# A minibinder against a Streptomyces DUF4177 protein

The target is a DUF4177 domain-containing protein from Streptomyces, possibly a single domain of it. Its site is a surface of beta strands, with neighboring loops and part of a helix.

Target sequence: MGFRDRVAAARIDTAAQARLKAGHRVFAYRLQVPQLPDNDMSSVADAIESVEAVGWRLEQMQPDSFTGQSAVGVNTSWMLVFRARV

The 74-residue starting binder: MSDEEKIRAELKEIGKKMEAVRRLLDKGDVNEEEYRDFVRKVEEKILAGDITGQEFFDLLNELLDRADRRRAAQ

This is the structural model for those sequences.
């Protein structure tokens, strides 16, 4: 778990807290994380857990980027849609 | 990948994201008027050139905010 992964998790967590405090019913977030070796999804899983801990439940998750893969490595973008737990 | 293949892949990805937003309508999170306005705005962006992932999410958040403002006013 690197510094950038912790920063990404903090950013979505901050957005999730603000959205929930404002009383919103649905929280949509575009999560960009570095693409890790071996299809490691730990950064995405950590972000989802952080948002769910705030008071949300993940309802939809899809890739949201057609950016071609390069040998340099690219960020992976995800469409996440959460619903507020009542 | 040819230019045509790239365009087809982009349209397919936009279609998947639009299906996700359609589920919000089906569940009643947004109403028909709000949904149609969102679709129109997405189409305008595509016709103006293309829509980026961030632009799509900006429009989606506007849609959700509009729906929340409507409910708060009722």
């Amino acid at each position: 778990m690197g510094f950038r992964d912790r920063v990404a998790a903090a950013r979505i967590d901050t957005a999730a807290q603000a959205r929930l405090k404002a009383g919103h019913r649905v929280f949509a977030y575009r999560l960009q994380v570095p693409q890790l070796p071996d299809n490691d999804m730990s950064s995405v899983a950590d972000a989802i857990e952080s948002v769910e801990a705030v008071g949300w439940r993940l309802e939809q998750m899809q890739p949201d980027s057609f950016t071609g893969q390069s040998a340099v490595g690219v960020n992976t973008s995800w469409m996440l849609v959460f619903r507020a737990r009542v | 990948m040819s230019d045509e293949e790239k365009i087809r892949a982009e349209l397919k990805e936009i279609g998947k994201k639009m299906e996700a937003v359609r589920r919000l309508l089906d569940k009643g999170d947004v109403n028909e008027e709000e949904y149609r306005d969102f679709v129109r705005k997405v189409e305008e962006k595509i016709l103006a050139g293309d829509i980026t992932g961030q632009e799509f999410f900006d429009l989606l958040n506007e849609l959700l905010d509009r729906a929340d403002r409507r409910r708060a006013a009722q």

Target Val26, Ala28, Met79 and Val81 lie on the strands, Asp64 and Phe66 in a loop, and Arg19 on the helix. The binder faces them mainly with helices 1 and 3. All structures are computed, and each outcome reflects how a prediction model rates the interface rather than a measurement.

## Helices 1 and 3 across the strands

The first mutant changes binder lysine 17 to leucine, where the lysine rests against target Asp64 and Met79. The change is predicted to stabilize the complex greatly and is carried forward. Leu17 contacts target Phe66 and Met79, nonpolar neighbors that probably suit it better than they suit a charged side chain.

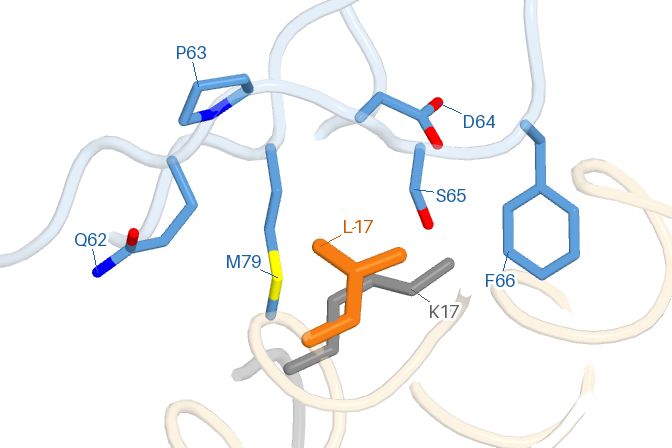
Lysine 17 to leucine near target Asp64, Phe66 and Met79, with the old side chain gray, the new one orange and target residues blue. The close-ups each come from a single predicted structure, whose polar contacts are dashed; only those that persist from model to model count as bonds in the text.

The next mutant pairs alanine 20 to leucine with leucine 64 to glutamate. Binder Ala20 touches target Met79 and makes a backbone hydrogen bond to target Gln60, while Leu64 covers target Val26. The pair badly underperforms in silico. No reliable binding arrangement emerges; a charge beside valine may be costly, but neither change is tested alone.

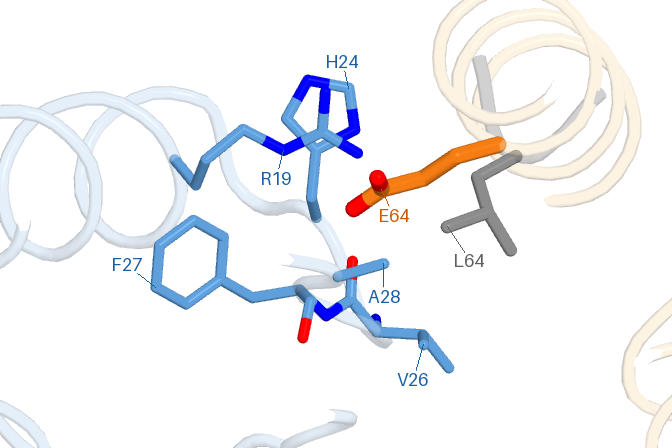
Leucine 64 to glutamate, overlaid on the earlier pose near target Arg19, Val26 and Ala28.

Asparagine 61 to glutamine lengthens a helix 3 residue that only grazes target Arg19 and Ala28. It is predicted to impair binding. Gln61 grazes the same residues, so the contacts do not explain the result.

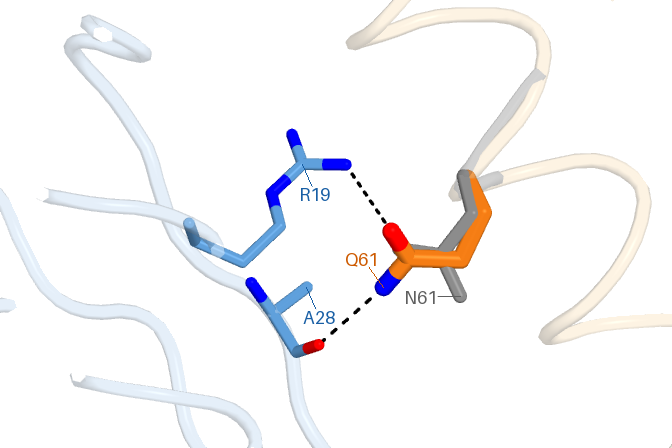
Asparagine 61 to glutamine beside target Arg19 and Ala28.

Leucine 64 to valine shortens the binder side chain lying on target Val26. This mutant is inferior by the score. Val64 still reaches Val26, but binder Phe57 loses contact with target Tyr29. Valine, smaller and less comfortable in helices, may alter how helix 3 sits.

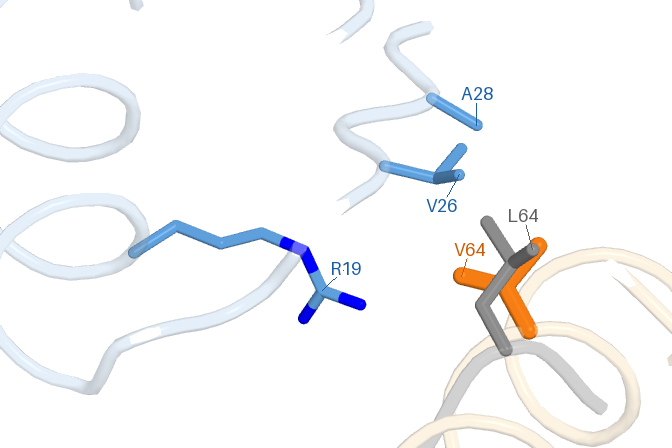
Leucine 64 to valine near target Arg19, Val26 and Ala28.

Leucine 17 to phenylalanine and alanine 20 to methionine enlarge two binder residues that touch target Met79. Together they are predicted to destabilize the complex. Both now reach target Gln62, and Met20 also lies against target Gln60 and Val81, but binder Ile51 loses target Phe66. Added bulk may disturb the fit elsewhere.

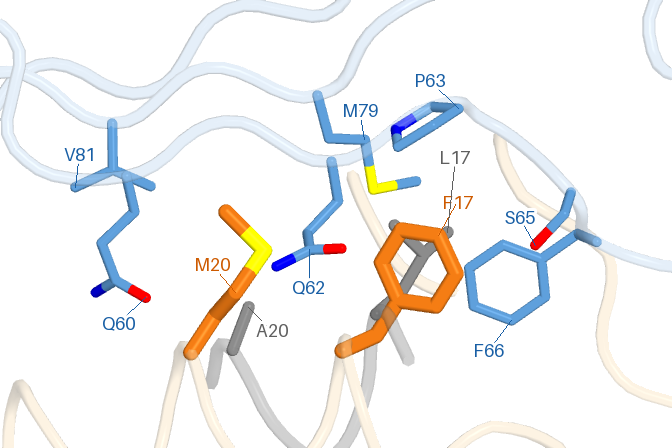
Leucine 17 to phenylalanine and alanine 20 to methionine among target Gln62, Phe66, Met79 and Val81.

## The binder loop and the charged rim

Glutamate 13 to isoleucine comes with arginine 71 to phenylalanine. Binder Glu13 has a backbone hydrogen bond to target Ser65, and Arg71 lies against target Arg25 despite their like charges. The mutant is far inferior by the score. Ile13 trades the bond for contact with target Asp64 and Phe66, and Phe71 stays on Arg25. Binder Ile51 and Phe56 both lose Phe66, which may account for the decline.

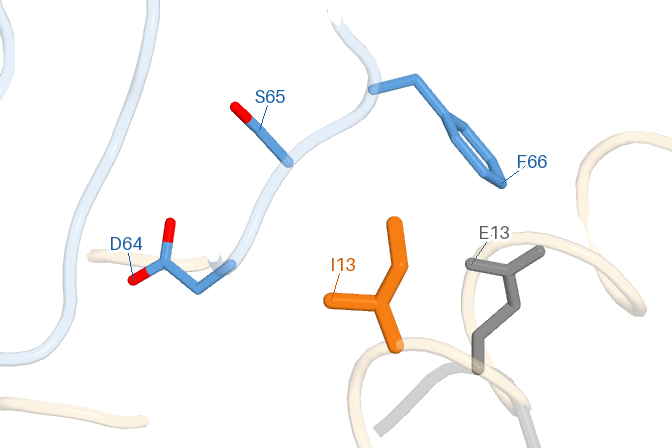
Glutamate 13 to isoleucine beside target Asp64, Ser65 and Phe66.

Aspartate 29 to methionine alters a binder loop residue that touches target Val26, sits near the like-charged target Glu59 and forms a salt bridge with target Arg83. It underperforms in silico. Met29 meets target Glu59 and Gln60, and the binder shifts: its Glu13 pairs with target Arg30 and its Arg23 with target Gln62, but Ile14 and Leu17 give up nonpolar contacts. The lost salt bridge probably helps position the binder.

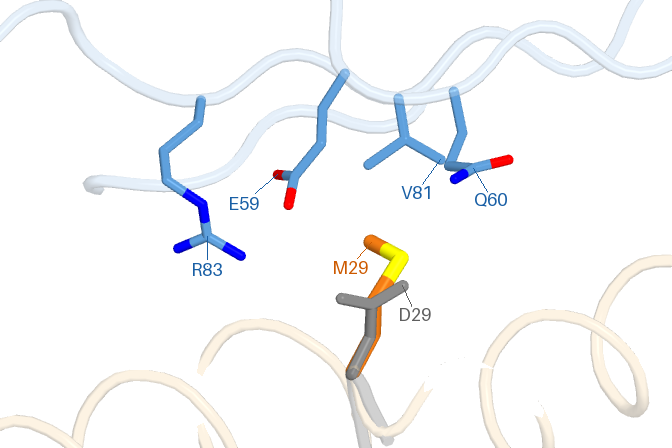
Aspartate 29 to methionine near target Glu59, Gln60 and Arg83, with the old binder overlaid on the new pose.

Aspartate 29 to tryptophan puts a large ring in place of that same partner of target Arg83. Binding is predicted to be severely impaired. Trp29 keeps target Val26 but cannot form the salt bridge, and binder Arg71 no longer rests on target Arg25. Nonpolar contact seems a poor substitute for the charge pair.

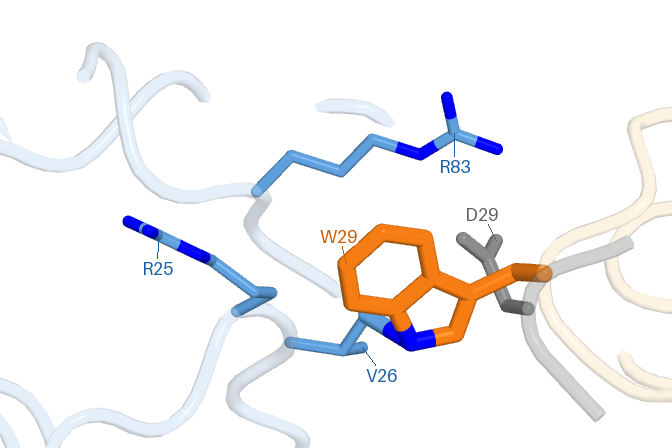
Aspartate 29 to tryptophan near target Arg25, Val26 and Arg83.

Leucine 64 to proline and arginine 71 to leucine replace the binder's contacts with target Val26 and Arg25, respectively. The predicted destabilization is large, and the binder cannot be placed with confidence. Proline lacks the backbone hydrogen that helical bonding needs and plausibly disrupts helix 3, though its effect is not isolated.

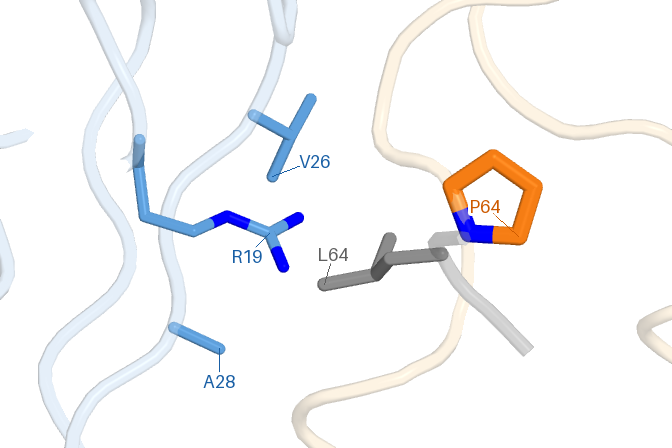
Leucine 64 to proline, overlaid on the earlier pose near target Arg19, Val26 and Ala28.

## Around the target's Asp64 and Phe66 loop

Lysine 16 to proline accompanies phenylalanine 57 to tyrosine. Binder Lys16 has no consistent partner, whereas Phe57 lies on target Tyr29, Arg30 and Met79. The mutant outperforms the best design so far in silico, and both changes are kept. Pro16 brushes target Gln62, while Tyr57 retains Arg30 and Met79 and hydrogen bonds to target Asp64. The added hydroxyl is an appealing explanation, but the proline could also contribute.

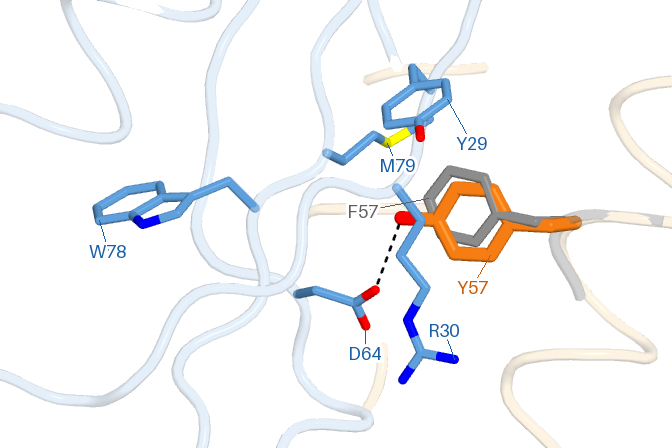
Phenylalanine 57 to tyrosine among target Tyr29, Arg30, Asp64 and Met79.

Another mutant joins glutamate 13 to leucine with glycine 53 to phenylalanine. Binder Glu13 bonds to target Ser65, and Gly53 skims target Arg30 and Phe66. The combination is predicted to impair binding. Phe53 settles on Arg30, but Leu13 finds no lasting partner, so the lost hydrogen bond may outweigh the new contact.

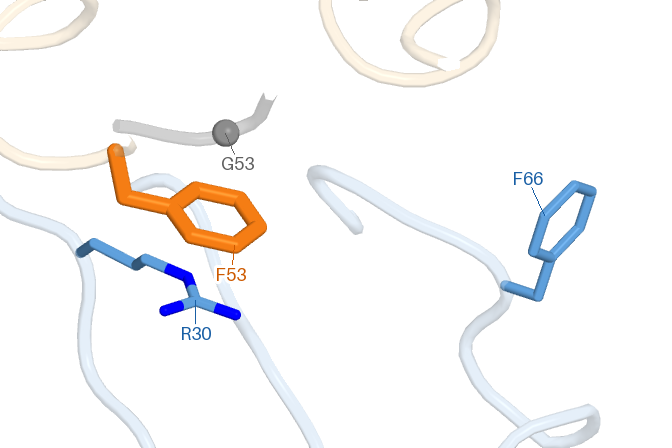
Glycine 53 to phenylalanine beside target Arg30 and Phe66.

Arginine 23 to serine trims a helix 1 side chain that lies along target Gln60 and hydrogen bonds to it. By the score, the result is inferior. Ser23 hardly reaches Gln60 and is probably too short to sustain either interaction.

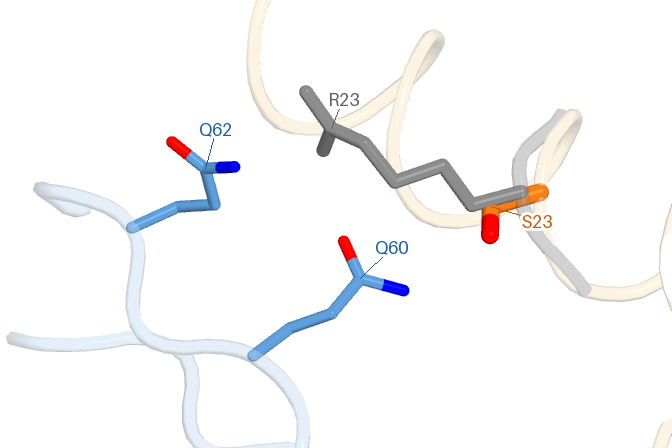
Arginine 23 to serine near target Gln60 and Gln62.

Isoleucine 14 to serine and isoleucine 51 to aspartate put polar groups at two binder positions that touch target Phe66. They are predicted to destabilize the complex. Ser14 only skims target Ser65 and Phe66, and Asp51 makes no consistent contact. The aromatic ring likely prefers a hydrocarbon cover.

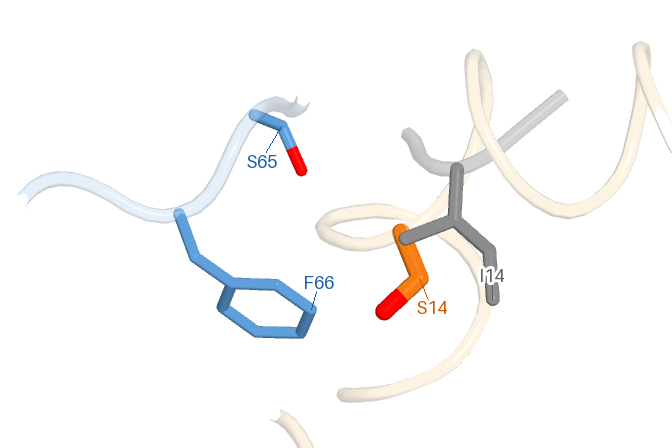
Isoleucine 14 to serine beside target Ser65 and Phe66.

## Helix 3 and the region around target Val26

Aspartate 29 to tyrosine and aspartate 65 to leucine replace the binder's salt bridge partners for target Arg83 and Arg19, respectively. In silico, the mutant underperforms by a wide margin. Tyr29 touches target Val26, while Leu65 has no regular partner. Losing both bridges is the likely cost, consistent with the other changes at position 29.

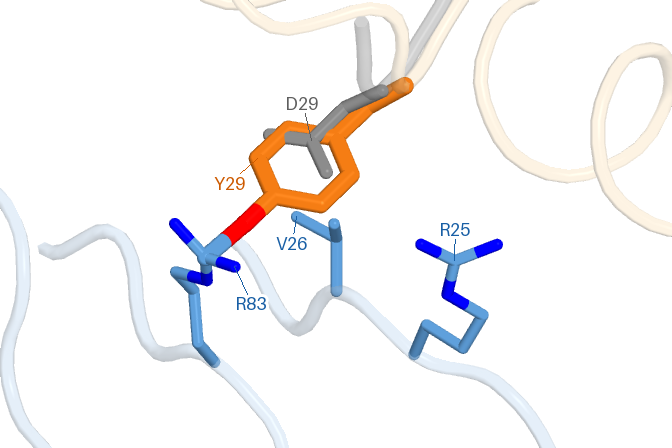
Aspartate 29 to tyrosine near target Arg25, Val26 and Arg83.

Leucine 60 to phenylalanine enlarges the binder residue over target Ala28. Predicted binding is essentially unchanged, and leucine stays. Phe60 also reaches target Met79 and Val81, but binder Ala20 loses Met79, so gain and loss may cancel.

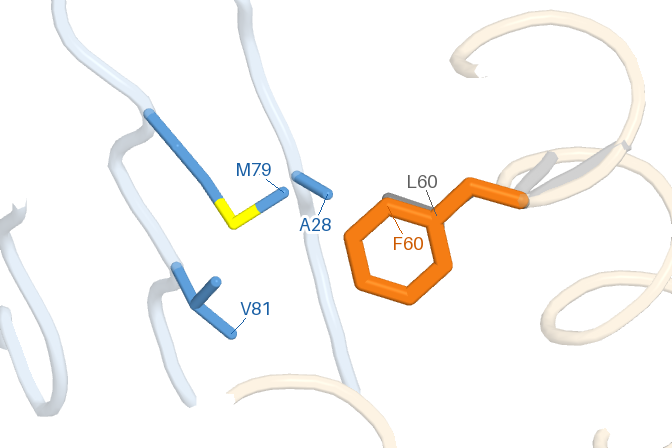
Leucine 60 to phenylalanine near target Ala28, Met79 and Val81.

Glutamate 10 to lysine is combined with aspartate 68 to glutamate. Binder Glu10 has no persistent target contact, while Asp68 touches and hydrogen bonds to target His24. The pair is predicted to improve binding and is kept. Lys10 grazes target Phe66; Glu68 stays against His24 and bonds to the backbone of target Arg25. Its longer reach may help, although the charge reversal at position 10 cannot be excluded.

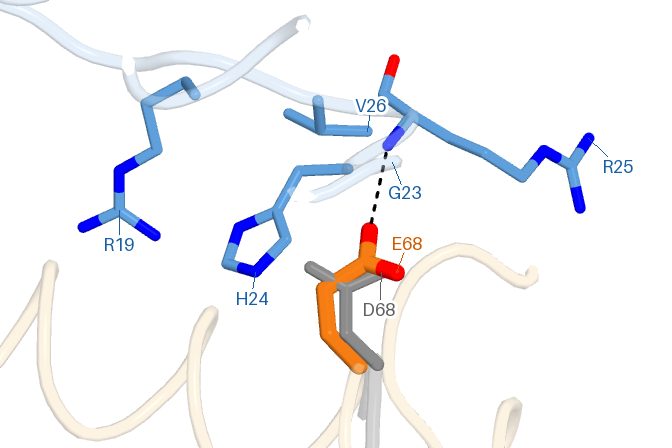
Aspartate 68 to glutamate near target Arg19, His24 and Arg25.

## The whole interface

The best design overall carries Lys10, Pro16, Leu17, Tyr57 and Glu68, and it far outperforms the starting binder in silico.

Final sequence: MSDEEKIRAKLKEIGPLMEAVRRLLDKGDVNEEEYRDFVRKVEEKILAGDITGQEFYDLLNELLDRAERRRAAQ

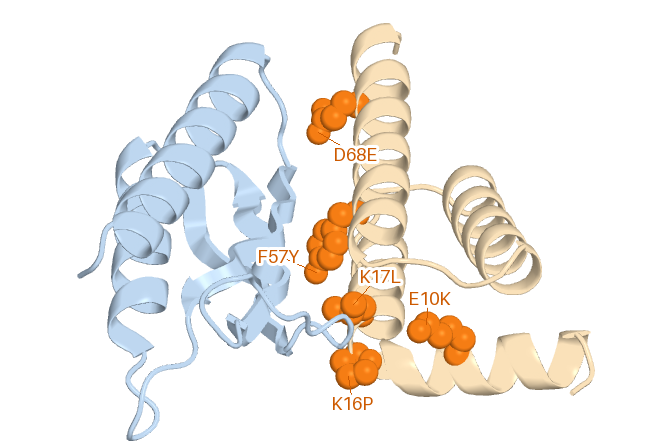
The final complex, with the target pale blue, the binder pale orange and side chains that differ from the start as orange spheres.

The predictions favor a nonpolar center of moderate bulk. Binder Leu17, against target Phe66 and Met79, has the clearest support. Binder Ile14 and Ile51 also cover Phe66, leucine is preferred at position 64 over target Val26, and position 60 accepts leucine or phenylalanine.

Around that center, they favor matched polar partners: binder Asp29 for target Arg83, and a long Arg23 for target Gln60. Paired changes give less direct support to binder Glu13 at target Ser65, Tyr57 at target Asp64, Asp65 at target Arg19 and Glu68 at the target's Arg25 backbone.

The predictions disfavor uncharged, bulky replacements for binder Asp29 and glutamine at position 61. They also disfavor combinations that enlarge Ala20, make positions 14 and 51 polar, or put glutamate or proline at position 64. Here, a new contact has to be weighed against those it displaces.